# Tuning a nanobody against a colicin D immunity protein domain

The target is a colicin D immunity protein domain-containing protein, possibly just one domain of it: MSIDLINLAKSAAKKEITADDFETKFFEGWRLEGESGVLAKDSKNIADCLYVIFDLAERYTSHPDRESYELDERALRAELEKALKNHGFL

The starting binder is a nanobody: QLQLVESGGGLVQAGGSMRLSCAASGSVSHKKYGWHRQAPGKQRELVAAIFLDSTDYDDSVKGRFTISRDNTKNTVYLQMNSLKVEDTAVYYCARIFVLLLDIAYWGQGTQVTVSS

This is the structural model for those sequences.
């Protein structure tokens, strides 16, 4: 189960890790769980939440000159919290 | 804004090799990047893409082209071997998204001309 990725997103939302650390660990964890077949076994609720989180992580940038569809660290954390609450993990 | 600058294009004989570079103004690690090309009168098409450890290639270039990246230089490469006249096109580096398929950042493009 990809609960480890959900817990990673919780840590980022709670400011326990930086947004850059979250980005790195999330995509590496996504890769590993995809290769091992773990992602394919997720419940619909977990899979739906992880797709929202993936979208948020992909839109995150540390670059100060960003497009309107990109997220800085503060926006990333707020959107992570919202996604987690919407799927029952917060 | 993310800036992408391509280099390395030019004239090359069929059967030859060429390496394109794409310097990004931001991190290339954990981002999806692609090389696209547009031949005269044709639509722009994806040639190669890289995301994490995964690469994808258009069938017309498999075995001849290799996409790679250097995370410390924020640079994406396209190594082109066994070039053919039909590879003649403007080649564009793009930062593309896995989920936001209608959105991409584009470079200005570099011309590759393969002569017989």
């Amino acid at each position: 189960m990809s609960i480890d990725l959900i817990n990673l997103a919780k840590s980022a939302a709670k400011k326990e890790i930086t947004a850059d650390d979250f980005e790195t660990k999330f995509f590496e964890g996504w890769r590993l769980e995809g290769e091992s077949g773990v992602l394919a076994k997720d419940s619909k609720n977990i899979a739906d939440c992880l797709y929202v989180i993936f979208d948020l992580a992909e839109r995150y940038t540390s670059h100060p000159d960003r497009e309107s569809y990109e997220l800085d660290e503060r926006a990333l954390r707020a959107e992570l919290e919202k996604a987690l609450k919407n799927h029952g993990f917060l | 804004q993310l800036q992408l600058v391509e280099s390395g294009g030019g004239l090359v004989q069929a059967g030859g090799s060429m390496r394109l570079s794409c310097a990004a103004s931001g991190s290339v690690s954990h981002k999806k990047y692609g090389w696209h090309r547009q031949a005269p009168g044709k639509q722009r098409e994806l040639v190669a893409a890289i995301f994490l450890d995964s690469t994808d290639y258009d069938d017309s270039v498999k075995g001849r082209f290799t996409i790679s990246r250097d995370n410390t230089k924020n640079t994406v490469y396209l190594q082109m071997n066994s070039l053919k006249v039909e590879d003649t096109a403007v080649y564009y580096c793009a930062r593309i998204f896995v989920l936001l398929l209608d959105i991409a950042y584009w470079g200005q493009g570099t011309q590759v001309t393969v002569s017989s």

The target's site is largely helical. It offers aromatic surfaces at Phe27, Tyr51 and Phe54, acids at Glu23, Asp55 and Glu58, and positive charges at Arg31 and Arg59. A loop adds Asp65, Glu67, Tyr69 and Glu70.

All structures and binding effects here are predicted by computation, not measured. Numbering is sequential along each chain rather than by an antibody scheme. Each step mutates the best binder so far, called the parent.

## Step 1: Val98 to Asn, Tyr105 to Gly

Problem: What happens when CDR3 trades a valine for polar asparagine and a tyrosine for glycine?

Solution: The mutant is a far poorer predicted binder. In the parent, Val98 rests against target Phe54 and Glu58, while Tyr105 touches target Glu67 and hydrogen-bonds to Tyr69 and Glu70. The mutant cannot be placed reliably, and either change could be responsible.

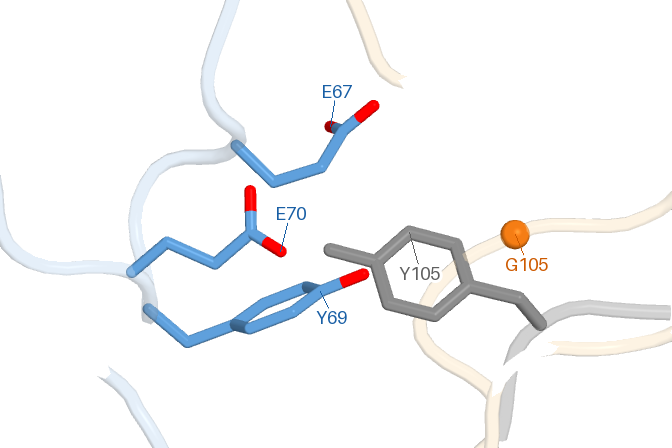
Tyr105 to Gly beside target Glu67, Tyr69 and Glu70, with the old side chain gray, the new orange and target residues blue. Throughout, dashed lines are the polar contacts of just the one model drawn; the text goes by what most predictions agree on, which may be fewer bonds.

## Step 2: Arg95 to Lys, Tyr105 to Ala

Problem: Can lysine and alanine stand in for these CDR3 residues?

Solution: Together they give a much poorer predicted binder, with no dependable bound structure. Lysine keeps the charge but may not reproduce Arg95's hydrogen bond to the target's Glu58 backbone. Alanine lacks both tyrosine's ring and its hydroxyl.

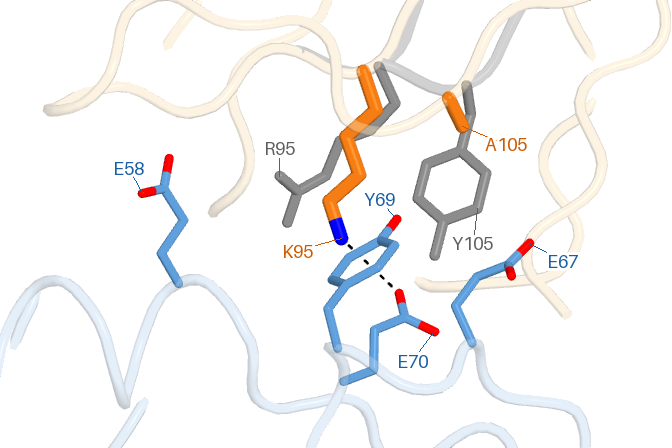
Tyr105 to Ala and Arg95 to Lys, with target Glu58, Glu67, Tyr69 and Glu70.

## Step 3: Leu99 to Tyr, Ile103 to Leu

Problem: How does CDR3 respond to a new ring and a shifted branch?

Solution: It makes a far poorer predicted binder. The parent's Leu99 nestles against target Tyr51, Phe54 and Asp55, and its Ile103 meets target Tyr69. Tyrosine may be too bulky at 99, but the mutant's placement is too uncertain to tell.

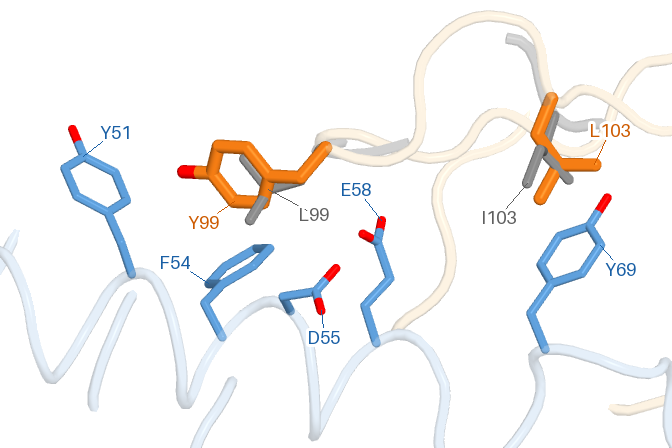
Leu99 to Tyr and Ile103 to Leu, with target Tyr51, Phe54, Asp55, Glu58 and Tyr69.

## Step 4: Leu99 to Phe

Problem: What about phenylalanine alone at 99?

Solution: This is a poorer predicted binder, without a trustworthy bound arrangement. Since the side chain stays hydrophobic, shape probably matters: a rigid ring may fit less well than branched leucine.

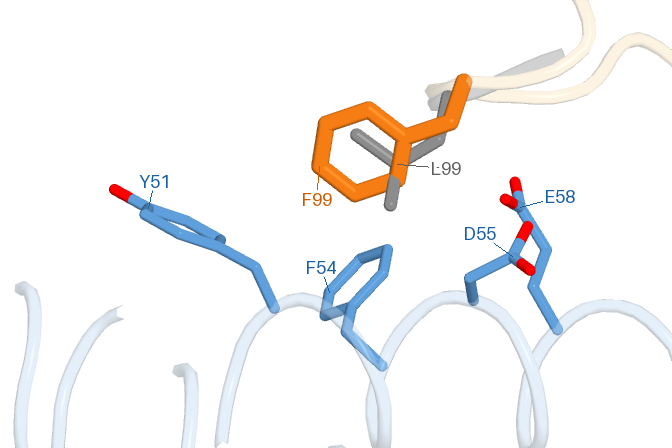
Leu99 to Phe, with target Tyr51, Phe54, Asp55 and Glu58.

## Step 5: Leu100 to Phe

Problem: Does a ring suit the next CDR3 position?

Solution: Phenylalanine yields a poorer predicted binder. Leu100 lies against target Arg59. Rings can stack on arginine, but no reliable structure emerges to support that here.

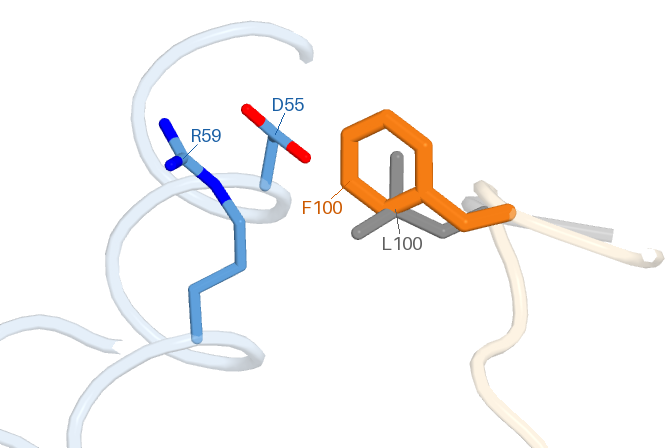
Leu100 to Phe, with target Asp55 and Arg59.

## Step 6: His30 to Arg, Asp53 to Tyr

Problem: What do larger side chains do in CDR1 and CDR2?

Solution: The result is a much poorer predicted binder. In the parent, His30 touches target Thr24 and Phe27, and Asp53 forms a salt bridge with target Arg31. Crowding is plausible, though the mutant's position on the target is unresolved.

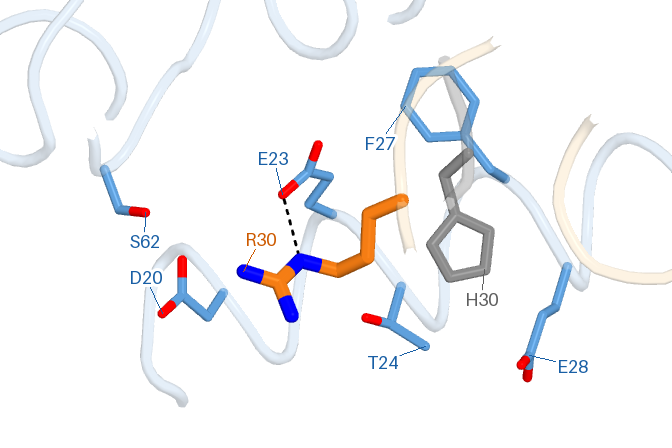
His30 to Arg, with target residues including Glu23, Thr24, Phe27 and Glu28.

## Step 7: His30 to Ser, Arg95 to Lys

Problem: How do smaller side chains fare at these positions?

Solution: They make a poorer predicted binder. Ser30 keeps contact with target Phe27 and hydrogen-bonds to Glu23, but leaves Thr24. Lys95 loses the bond to the target's Glu58 backbone, and binder Tyr105 no longer rests on target Tyr69. These losses apparently outweigh the new bond.

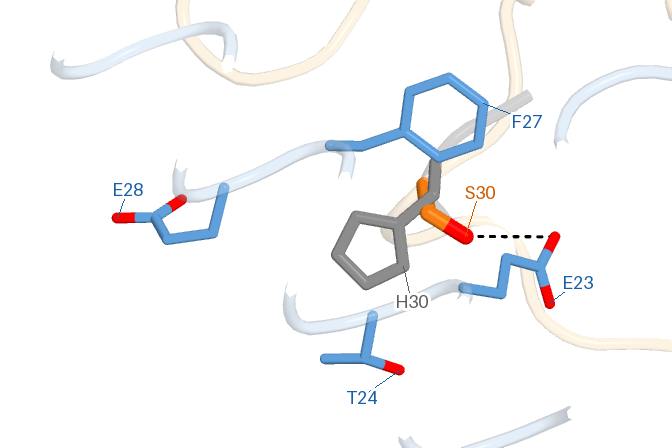
His30 to Ser, with target Glu23, Thr24, Phe27 and Glu28.

## Step 8: Leu100 to Arg

Problem: What follows from putting a positive charge beside target Arg59?

Solution: The mutant is a better predicted binder and becomes the parent. Arg100 gains contact with target Tyr69, despite sitting near the like charge of Arg59. The site's many acids may offset that repulsion.

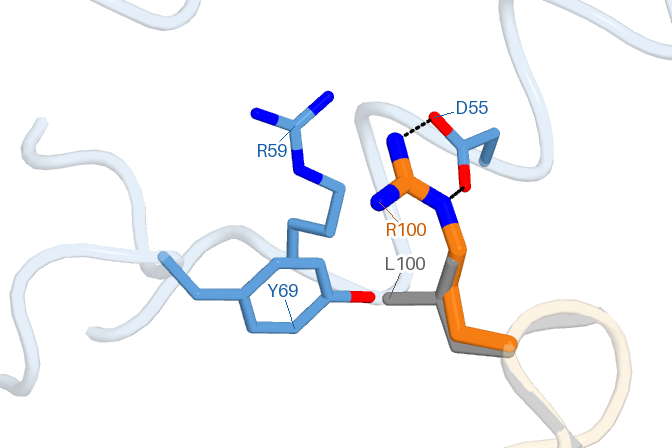
Leu100 to Arg, with target Asp55, Arg59 and Tyr69.

## Step 9: Asp53 to Gly, Ile103 to Leu

Problem: What if CDR2 sheds an acid while CDR3 swaps isomers?

Solution: A better predicted binder results, and both mutations carry forward. Gly53 gives up the salt bridge and only grazes target Arg31, while Leu103 keeps the contact with target Tyr69. The bridge seems dispensable, but these contacts do not explain the gain.

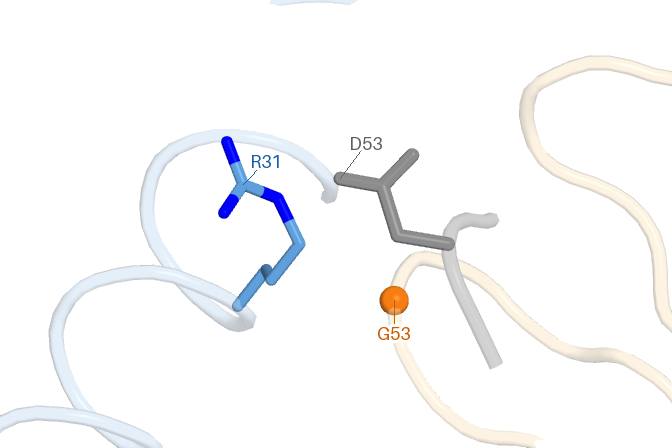
Asp53 to Gly, with target Arg31.

## Step 10: Arg100 to Leu, Asp102 to Gly

Problem: How does removing opposite charges from CDR3 play out?

Solution: It produces a far poorer predicted binder. In the current parent, Arg100 forms a salt bridge with target Asp55, whereas Leu100 only lies against target Arg59 and Tyr69. Binder Phe51 also leaves target Phe27. Position 102 has no lasting contact either way, though glycine could loosen the loop.

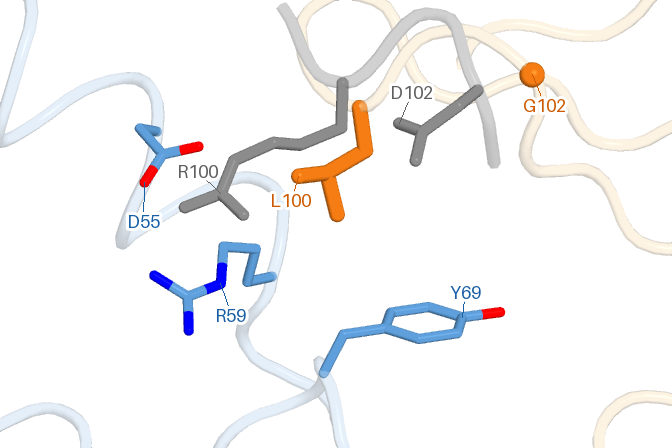
Arg100 to Leu and Asp102 to Gly, with target Asp55, Arg59 and Tyr69.

## Step 11: Arg95 to Ile, Arg100 to Asn

Problem: Can neutral residues replace these arginines?

Solution: This pair is a much poorer predicted binder. Asn100 hydrogen-bonds to target Asp55 and Glu58 but cannot form a salt bridge, and Ile95 loses the bond to the Glu58 backbone. Binder Phe51, Val98 and Tyr105 also lose some packing. Positive charge probably suits this acidic patch.

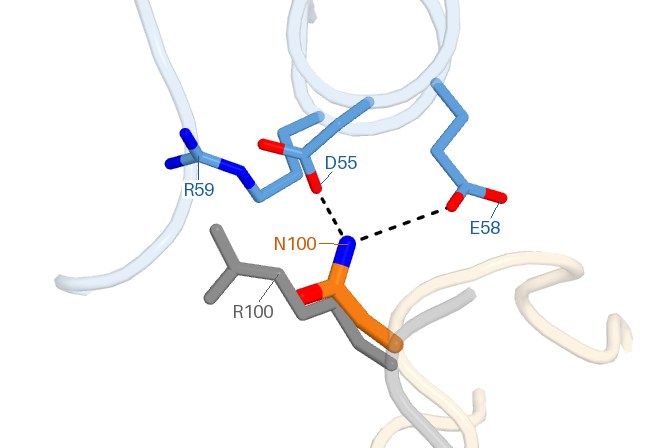
Arg100 to Asn, with target Asp55, Glu58 and Arg59.

## Step 12: Ser29 to Ala

Problem: Does this CDR1 hydroxyl matter?

Solution: The mutant is a comparable predicted binder, so the parent stays. Neither residue steadily touches the target, which fits the lack of change.

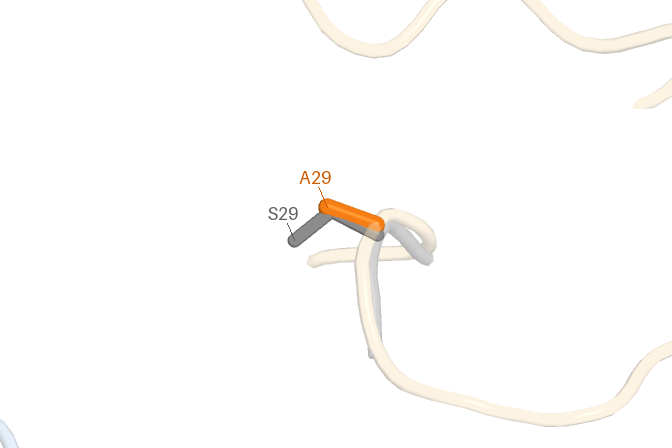
Ser29 to Ala, with no target residue near enough to draw.

## Step 13: Ile96 to Val, Leu103 to Pro

Problem: What comes of trimming one CDR3 residue and making another proline?

Solution: The design becomes a far poorer predicted binder. Position 96 only brushes target Glu58 before and after. Pro103 loses leucine's contact with target Tyr69, which binder Ala104 picks up, suggesting a shifted loop.

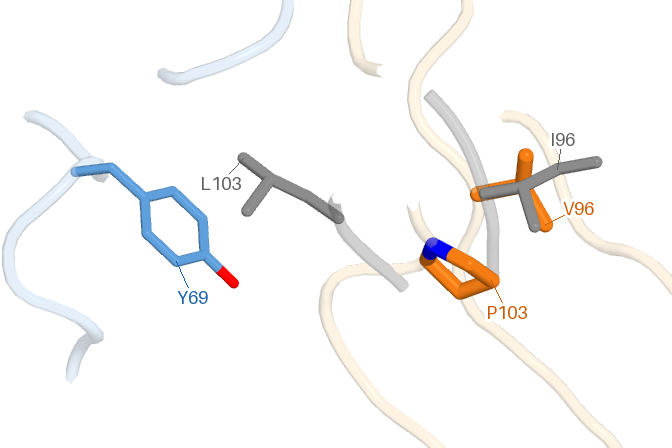
Ile96 to Val and Leu103 to Pro, with target Tyr69.

## Step 14: Arg95 to Leu, Tyr105 to His

Problem: How do a nonpolar residue at 95 and a smaller ring at 105 compare with the parent?

Solution: They give a much poorer predicted binder. His105 still touches target Glu67 and hydrogen-bonds to Tyr69 and Glu70, but Leu95 loses the bond to the target's Glu58 backbone. Elsewhere, binder Lys31 and Phe97 gain contacts while Phe51 leaves target Phe27. Losing Arg95 is the likelier cause, though it is not isolated.

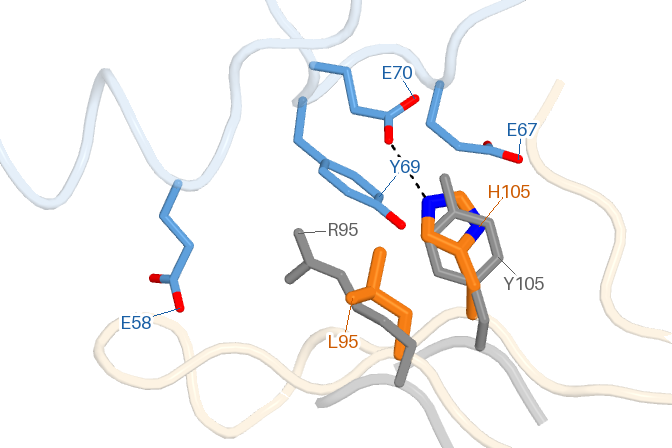
Tyr105 to His and Arg95 to Leu, with target Glu58, Glu67, Tyr69 and Glu70.

## Step 15: Ile96 to Leu

Problem: Does branching matter at this CDR3 position?

Solution: Leucine makes about as good a predicted binder, and the parent is kept. Both isomers merely skim target Glu58, so the interface probably notices little difference.

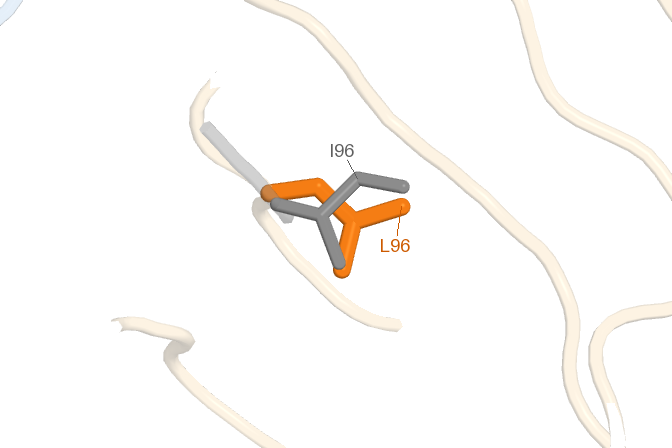
Ile96 to Leu, with no target residue near enough to draw.

## Step 16: Val28 to Ile, Leu101 to Pro

Problem: What do a larger CDR1 residue and a CDR3 proline do together?

Solution: They make a better predicted binder, which becomes the parent. Neither position has steady target contact before or after, but binder Phe97 now reaches target Arg59. Proline might hold CDR3 in a favorable shape, although Ile28 could also be responsible.

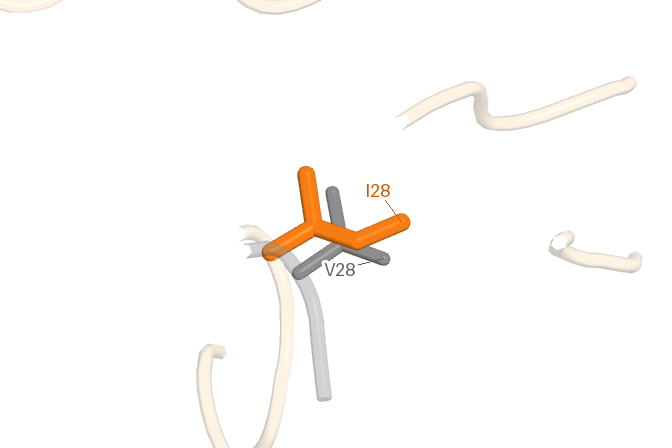
Val28 to Ile, with no target residue near enough to draw.

## Step 17: Leu52 to Tyr, Leu99 to Val

Problem: What if a CDR2 leucine grows and a CDR3 leucine shrinks?

Solution: The outcome is a poorer predicted binder. Both keep their target partners: Phe27 and Arg31 for Tyr52, and Tyr51, Phe54, Asp55 and Glu58 for Val99. Binder Arg100 gains packing against target Asp55, but binder Lys31 loses its salt bridge to target Glu23. That loss, or a looser fit at 99, may explain the decline.

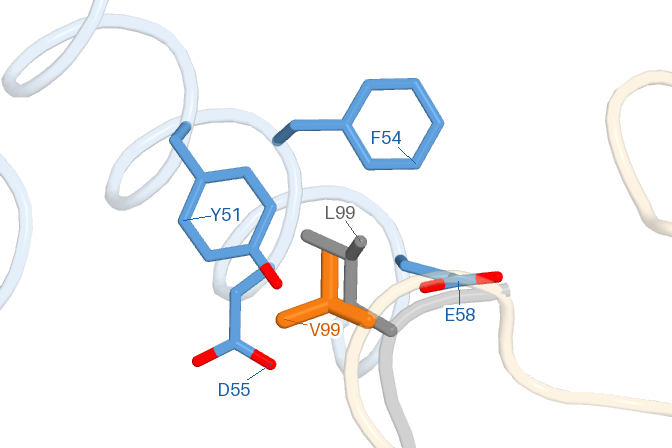
Leu99 to Val, with target Tyr51, Phe54, Asp55 and Glu58.

## Step 18: Lys32 to Pro, Leu103 to Ile

Problem: How does a CDR1 proline fare with isoleucine restored at 103?

Solution: This is a far poorer predicted binder. Unlike the lysine, Pro32 rests on target Glu58, and Ile103 still meets target Tyr69. Binder Leu2 and Lys31 gain contacts, but Gln1 and Leu99 lose hydrogen bonds to target Glu67 and Glu58 respectively, and binder Leu52 leaves target Arg31. Such scattered changes suggest that the whole nanobody shifts.

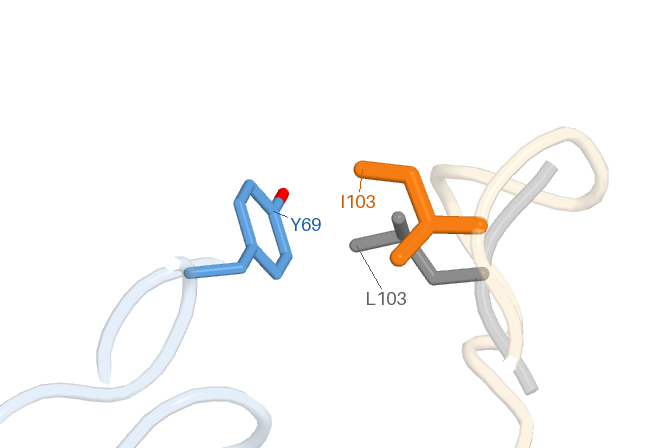
Leu103 to Ile, with target Tyr69.

## Step 19: Lys32 to Pro

Problem: What does this proline do alone?

Solution: By itself it gives a far poorer predicted binder. Pro32 only grazes target Glu58. Binder Lys31 gains a hydrogen bond to the target's Tyr60 backbone, while binder Phe97 leaves target Arg59. Since Lys32 has no steady target contact, the cost may come from a distorted backbone or the lost charge.

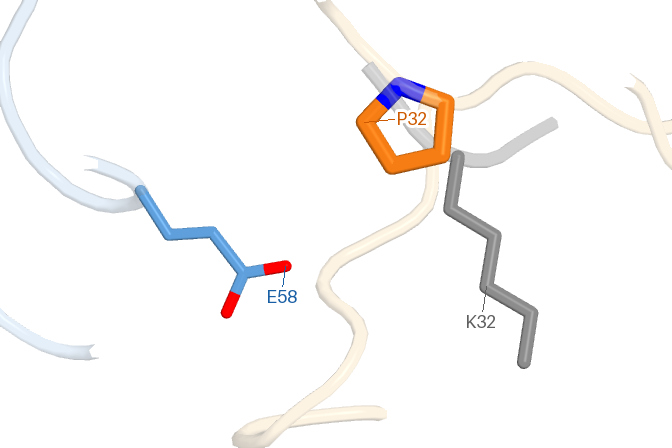
Lys32 to Pro, with target Glu58.

## What this target wants

The best design is the parent made in step 16: QLQLVESGGGLVQAGGSMRLSCAASGSISHKKYGWHRQAPGKQRELVAAIFLGSTDYDDSVKGRFTISRDNTKNTVYLQMNSLKVEDTAVYYCARIFVLRPDLAYWGQGTQVTVSS

It carries Val28 to Ile, Asp53 to Gly, Leu100 to Arg, Leu101 to Pro and Ile103 to Leu. It is a far better predicted binder than the start, with moderate confidence in its modelled interface.

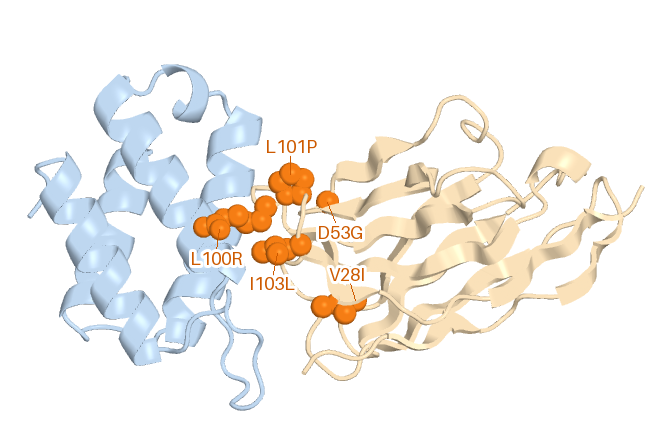
The final complex, with the target pale blue, the binder pale orange and side chains that differ from the start as orange spheres.

The predictions favor a CDR3 anchored on target Glu58, through hydrogen bonds from the Arg95 side chain and the backbones of Val98 and Leu99. Leucine suits position 99, against target Tyr51 and Phe54, and arginine suits 100, beside target Asp55. Hydrophobic Phe97 and Leu103 cover target Tyr69, while Tyr105 and framework Gln1 hydrogen-bond to the target's acidic loop. Binder His30, Phe51 and Leu52 surround target Phe27, and positively charged Lys31 pairs with target Glu23.

The predictions disfavor rings at binder position 99, phenylalanine at 100 and proline at 32. Paired mutations also argue, less directly, against replacing Arg95, removing the ring at 105 or putting proline at 103.